The binder covers a largely nonpolar surface of a helix-turn-helix transcriptional regulator from Morganella, formed by a segment near the N-terminus and by helices and loops toward the C-terminus. It is a 67-residue minibinder that lays two helices across this patch.

Target sequence: MTNKNIYISAQVGHRIRVIRKSLSISGKQLAQIVGISQQQISRYETGKTTIMVDTLVYISRALNVPVSELLPQHCDNLKTIS

Starting binder: DLEELREEIEILAEDLDQVRDYLRQIAENYSGPEGRELEREFKKYRREIMREIFEVMEELEAEEAEQ

Modelled complex:
């Protein structure tokens, strides 16, 4: 069993994608708001690179959610799943 | 099963390192109420990750004791 999907960066990326889609914001649109390339947004959303905290804050502001909404459900799920 | 537990600890340890790095970045780049709020959120996650590591380590020790 590979546990690559439980890395914090992968879970943060997944949260970004879920929230973005719920707001009907494309990956290209999010990239423009944050000021980075669409390719970089894709890398963040798939967990291929670690998001620096200042970028995480910019994304949270672009999505109009507190940074806590981008923090991994994985940690929350670990607390509530036993 | 032992290998799964060891792999889980390694992943949790990497997550812990990432949270610690986030806390360092916050201390370097943020001040005032926003910095305190960010610090609180990431410290909460640090505590939960450490708890999970502790629980998995206890399970690993139990598995090793049966050998």

All structures and outcomes here are computed, and none is measured in an assay. Each candidate is built on the working design, the best so far, and compared with it. Replacements are always in the binder, and the target's residues are marked as such.

## Candidate 1: E34R and I49R

With E34R and I49R, predicted affinity falls. In the second helix, E34 forms a salt bridge with target R61, while I49 has no consistent partner. Arginine at 34 would turn that attraction into repulsion, a plausible cause, but the candidate cannot be placed reliably and I49R may contribute.

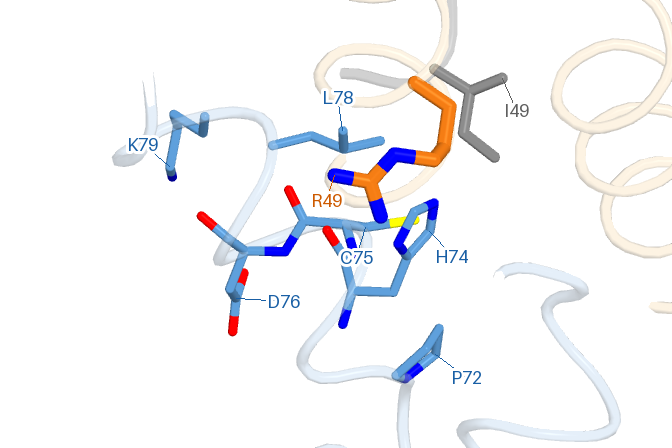
I49R laid onto the earlier design's pose near target H74, D76 and L78, with the old side chain gray, the new one orange and target residues blue. In every panel, a dashed line is a polar contact in that particular model; the text counts only contacts that most of the models share.

## Candidate 2: E7S and I11M

E7S with I11M is predicted to be neutral. Position 7 makes no lasting contact in either form. I11, in the first helix, rests against target Y7, and methionine gives that up at no apparent cost, so this contact seems dispensable. The starting design stays.

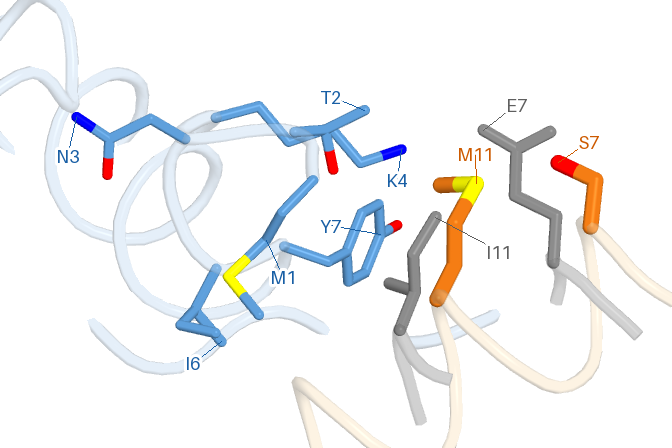
I11M and E7S beside the target's N-terminal residues, including I6 and Y7.

## Candidate 3: E7T, Q25R and Y45V

Combining E7T, Q25R and Y45V gives what is expected to be a weaker binder. Q25 lies against target M52 and V53 and hydrogen-bonds to the latter's backbone, while Y45 covers target L71 and P72. A long cation and a much smaller side chain could each disturb these arrangements, but the resulting pose is too uncertain to tell.

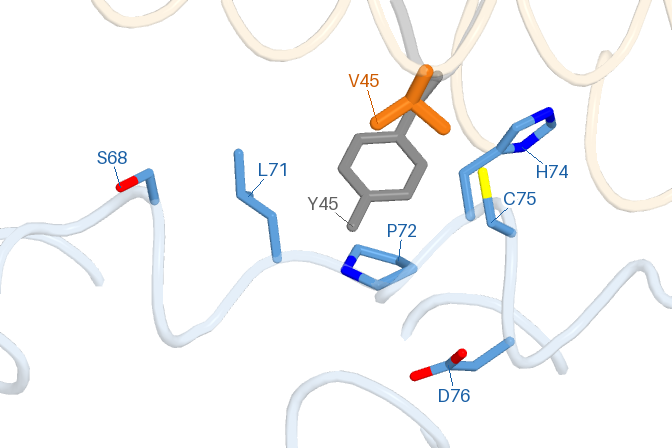
Y45V with target L71, P72 and their neighbours.

## Candidate 4: E7L and F42Y

E7L plus F42Y is predicted to be deleterious, and no dependable pose emerges. E7 has no regular partner, whereas F42 sits on target L71. I suspect the added hydroxyl is poorly accommodated in that nonpolar setting, though the replacements are not separated.

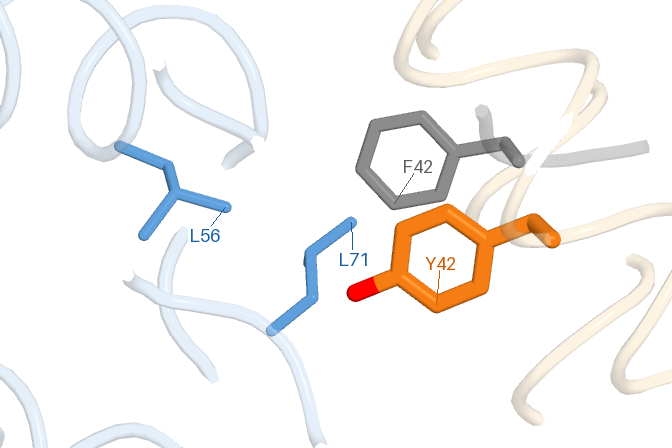
F42Y next to target L56 and L71.

## Candidate 5: E59R

Predicted affinity holds roughly level with E59R alone. Neither side chain, late in the second helix, engages the target persistently, so the charge reversal has little to act on. It is not retained.

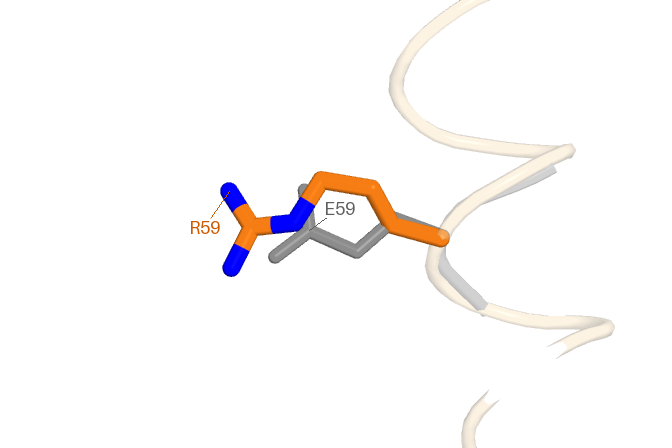
E59R, with the old binder laid onto the new pose and no target residue close enough to draw.

## Candidate 6: E14L and L38W

The candidate carrying E14L and L38W is expected to be a weaker binder. E14 leans on target Y7, and L38 fits against target V57 and V67. Tryptophan may be too bulky for the space by those valines, although without a trustworthy pose I cannot clear E14L.

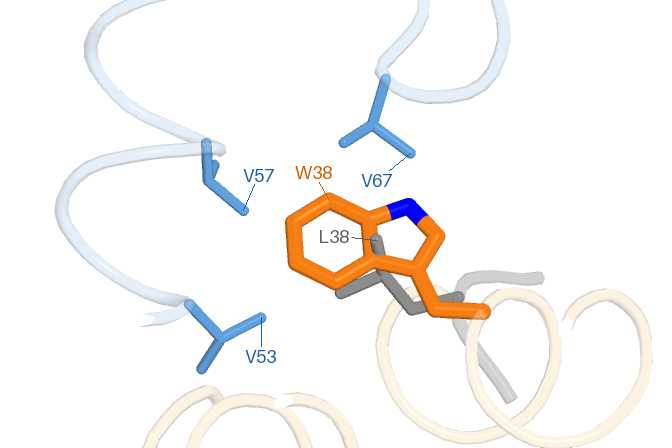
L38W laid onto the earlier design's pose, with target V53, V57 and V67.

## Candidate 7: Q18G, Y22I and E34D

Predicted affinity drops with Q18G, Y22I and E34D, and the binder's placement becomes uncertain. Glycine removes the side chain that meets target I8 and tends to destabilize helices. Isoleucine cannot reproduce Y22's hydrogen bond to the backbone of target I51, and aspartate shortens the reach toward target R61. Any of these could matter.

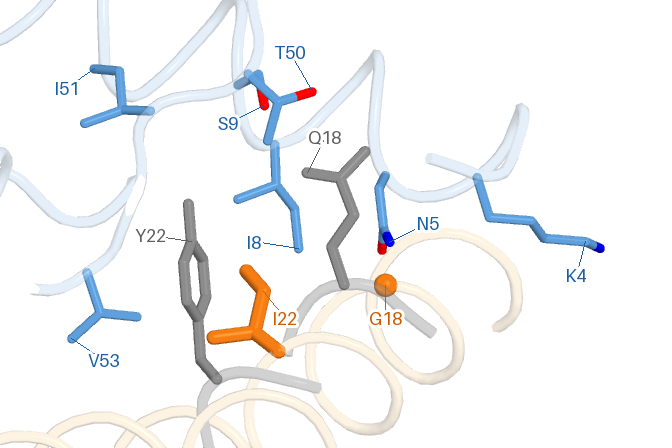
Y22I and Q18G near target I8, T50, I51 and V53.

## Candidate 8: E7V, I11K and D15Q

Together, E7V, I11K and D15Q are predicted to be neutral. Position 7 remains unengaged, and lysine touches target Y7 as isoleucine does, presumably through its aliphatic stem. Q15 stays against target Y7 and I8 but trades D15's hydrogen bond to the I8 backbone for one to target H74, apparently an even exchange. The starting design remains the working design.

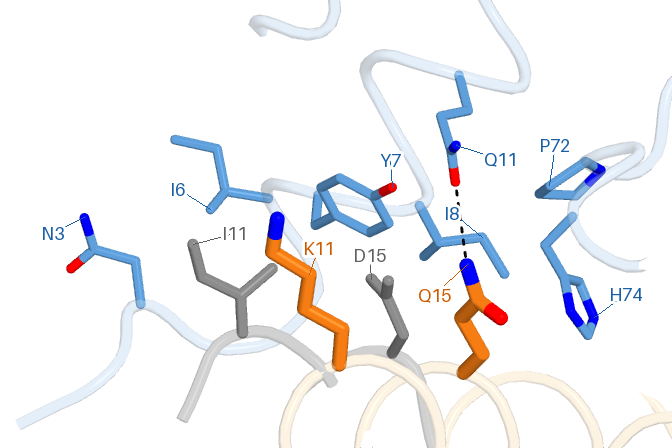
D15Q and I11K with target Y7, I8 and H74.

## Candidate 9: D17R and E41L

D17R with E41L is predicted to be beneficial. Position 17 has no stable contact before or after. E41 touches target S68, and leucine keeps that contact while also reaching target L71, as binder E48 comes to rest against target H74. Extending the nonpolar face beside F42 is the likelier explanation, but both replacements enter the working design.

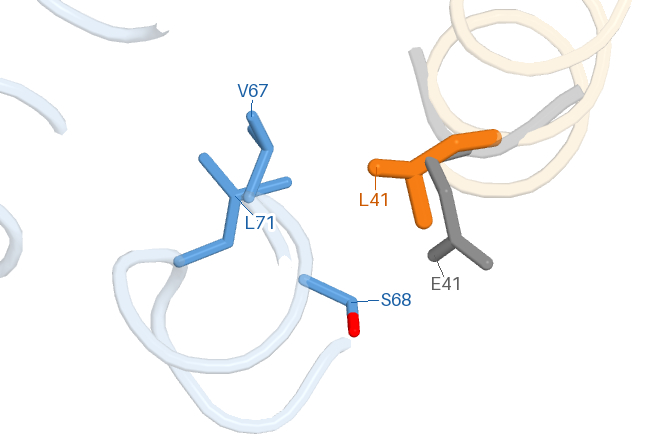
E41L against target V67, S68 and L71.

## Candidate 10: Q25Y and I26V

Q25Y and I26V lower predicted affinity. Both original residues contact target V53, with Q25 also bonding to its backbone. A rigid ring is unlikely to reproduce the amide's geometry, and valine offers less surface than isoleucine. The complex is modelled too uncertainly to say which matters.

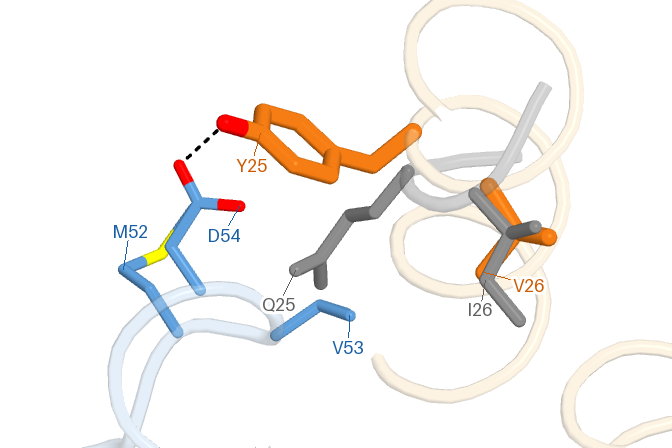
Q25Y and I26V beside target M52, V53 and D54.

## Candidate 11: E8L and E59R

With E8L and E59R, the design is expected to be a stronger binder. Where E8 touches target L78, leucine meets target N77 and I81, and R59 now lies against target L78. Binder E4 and L5 also reach target I81, and E52 hydrogen-bonds to target H74.

The target's C-terminal helix thus appears better held. E59R alone is neutral in candidate 5, which points toward L8 or the combination, although the background differs. Both are carried forward.

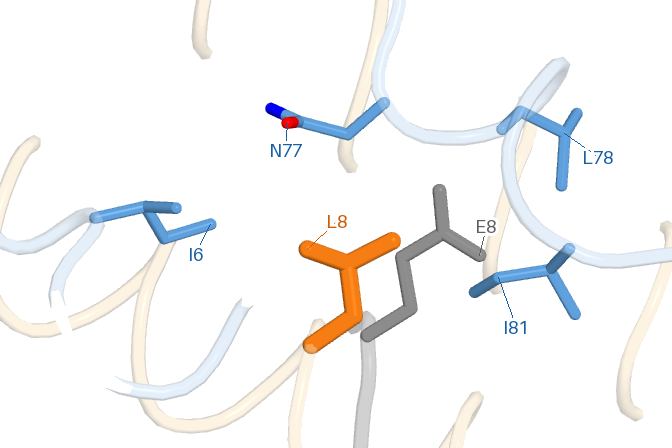
E8L with target I6, N77, L78 and I81.

## Candidate 12: D15N, E52D and V56A

Predicted affinity rises with D15N, E52D and V56A. N15 keeps the hydrogen bond to the backbone of target I8 and adds one to that of target I6, which suits an amide that can both donate and accept. D52 lets go of target H74 but retains the backbone bonds to target N77 and L78, and it is no longer seen to clash in charge with target D76. Position 56 only grazes target L78 either way.

Nearby, binder Q18 swaps its contact with target I8 for a bond to the backbone of target S9, and K44 bonds to that of target Q73. Credit cannot be divided, and all three replacements join the working design.

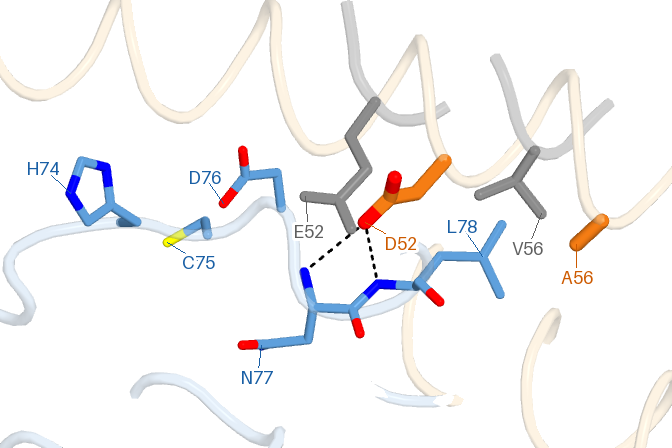
E52D and V56A alongside target H74 through L78.

## Candidate 13: L8S and F42E

L8S with F42E is predicted to be strongly deleterious, leaving no credible pose. In the working design, L8 only brushes target I6 and L78, while F42 covers target L71. Putting a carboxylate against that leucine is probably the greater penalty, though serine also removes nonpolar surface.

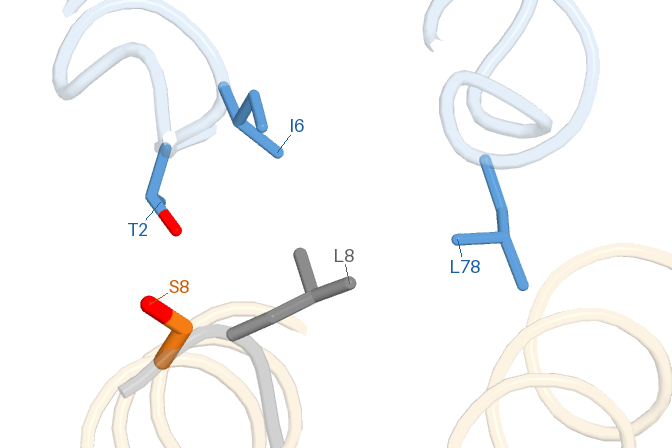
L8S laid onto the earlier design's pose, near target T2, I6 and L78.

## Candidate 14: Q18N and A56Y

Predicted affinity declines with Q18N and A56Y. The shorter N18 loses the bond to the backbone of target S9 and merely skims target I8 and T50. Y56 gains contact with target L78 and bonds to its backbone, but binder D52 loses its own bond there. The tyrosine may be displacing an interaction more than adding one.

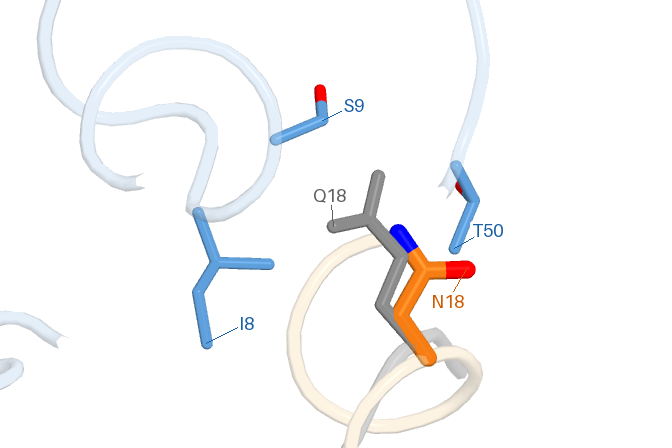
Q18N near target I8, S9 and T50.

## Candidate 15: D52E and R59E

Restoring both glutamates, through D52E and R59E, gives what is expected to be a weaker binder. E52 still touches target D76 but lacks D52's backbone bonds to target N77 and L78, and E59 loses R59's contact with target L78. The hold on the C-terminal helix seems to loosen, and extra negative charge near target D76 may not help.

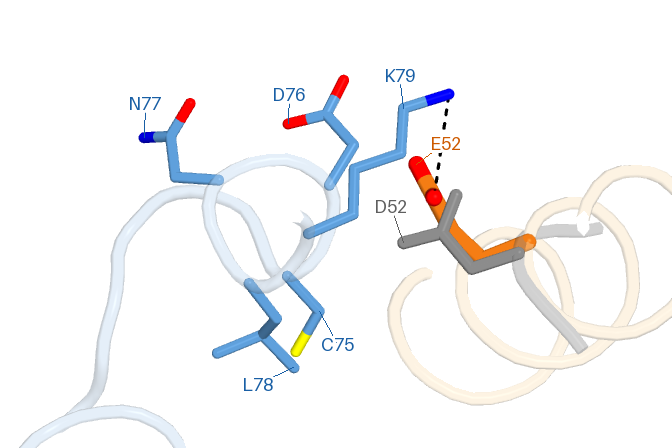
D52E beside target D76, N77 and L78.

## Candidate 16: Q18V

Q18V on its own is predicted to be beneficial. Valine gives up glutamine's bond to the backbone of target S9 and settles against target I8. Binder I26 regains target V53 and L8 regains target N77, while K44 loses its bond to target Q73.

A compact nonpolar group evidently suits this spot better than the amide, probably by covering the target's isoleucine. V18 enters the working design.

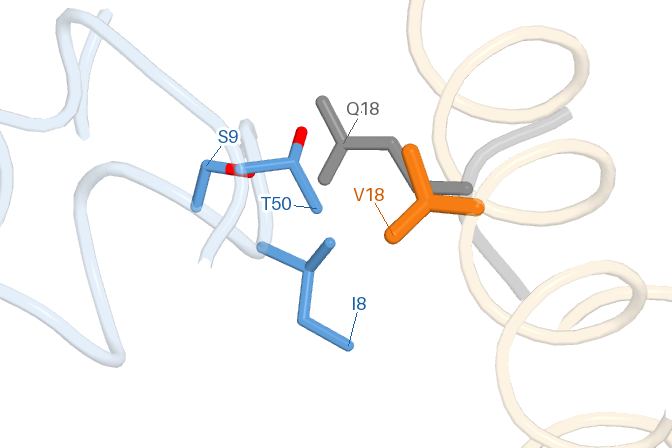
Q18V with target I8, S9 and T50.

## Candidate 17: I11R and A56E

The pair I11R and A56E reduces predicted affinity. Arginine preserves the contacts with target I6 and Y7, and E56 only just reaches target K79, without a salt bridge. These local changes explain little. The cost may lie in binder L8 losing target N77 and I81, despite new contacts from Y45 and E48 to target C75.

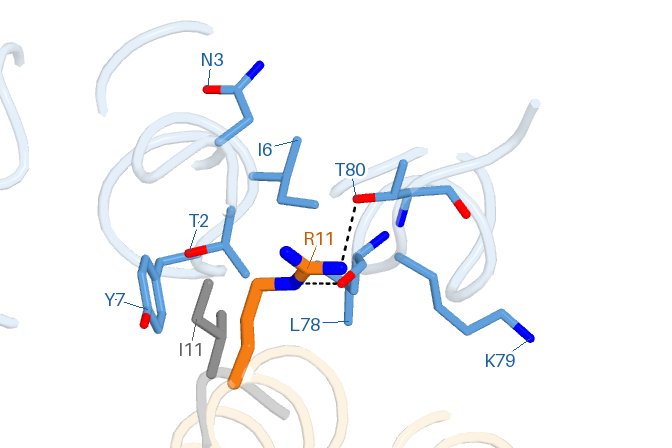
I11R near target I6 and Y7, with target L78 through T80 also drawn.

## Candidate 18: Y45I and D52G

Y45I with D52G is expected to be a stronger binder. Isoleucine keeps the contact with target L71 but drops tyrosine's contact and backbone bond with target P72. Glycine forfeits the hydrogen bond that D52 now makes to target H74, while binder L12 gains target N77.

Since more contacts are lost than gained, they do not explain the result well. Removing an acid near target D76 might help. Both replacements are kept.

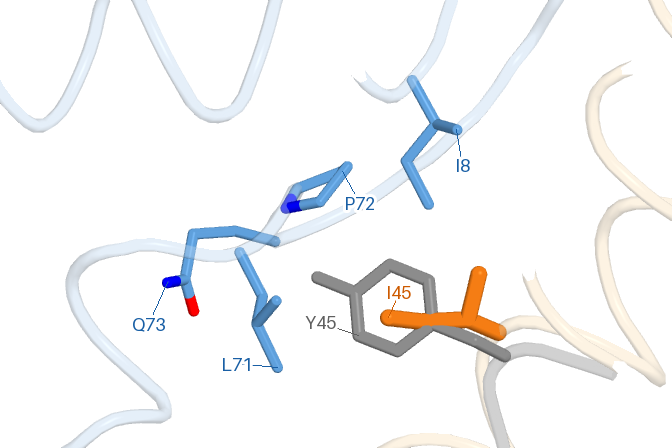
Y45I with target I8, L71, P72 and Q73.

## Candidate 19: N15Y and E34D

Predicted affinity falls sharply with N15Y and E34D, and the binder shifts on the target. Tyrosine abandons the backbone bonds to target I6 and I8 and reaches instead toward target P72 and L78. Binder L5 loses target I81, and L8 loses target I6 and N77. D34 keeps the salt bridge with target R61, so the bulky ring at 15 is the more likely cause.

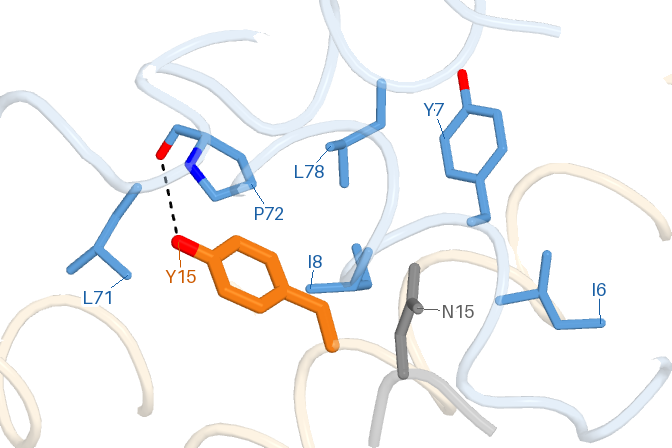
N15Y among target I6, Y7, I8, P72 and L78.

## The final design and its target

Candidate 18 is the best overall, with a confidently modelled interface and a predicted affinity far above the start. Its net replacements are E8L, D15N, D17R, Q18V, E41L, Y45I, E52G, V56A and E59R.

Final binder: DLEELRELIEILAENLRVVRDYLRQIAENYSGPEGRELERLFKKIRREIMRGIFEAMERLEAEEAEQ

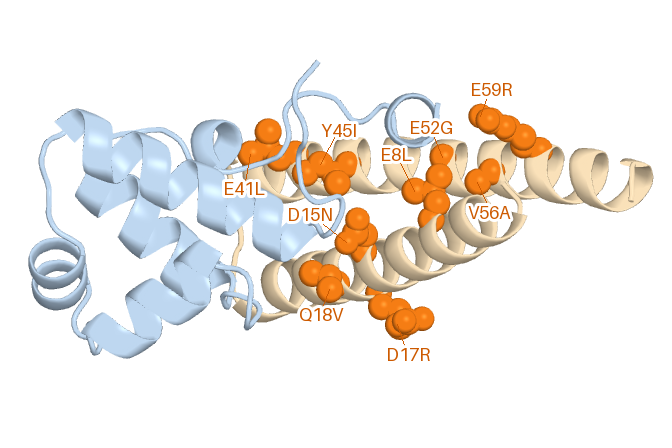
The whole final complex, with the target pale blue, the binder pale orange and side chains that differ from the start as orange spheres.

The predictions favor a continuous nonpolar face on the binder's second helix: L38 against target V57 and V67, and L41, F42 and I45 around target L71. On the first helix, they favor leucines at 5, 8 and 12 along target N77 and I81, valine at 18 against target I8, and isoleucine at 26 against target V53. Only V18 is shown to help in isolation, so the rest is inferred from combinations and contacts.

The favored polar groups have specific partners. N15 bonds to the backbone of target I6 and I8, Y22 and Q25 bond to that of target I51 and V53, and an acid at 34 pairs with target R61. Positions 7 and 11 look more tolerant, and 52 needs no side chain in this setting.

Candidates fare worse in the predictions when they carry a large ring at 15, 25, 38 or 56, added polarity at 42, or a positive charge facing target R61. Each of those comes with other replacements, so they are best treated as cautions.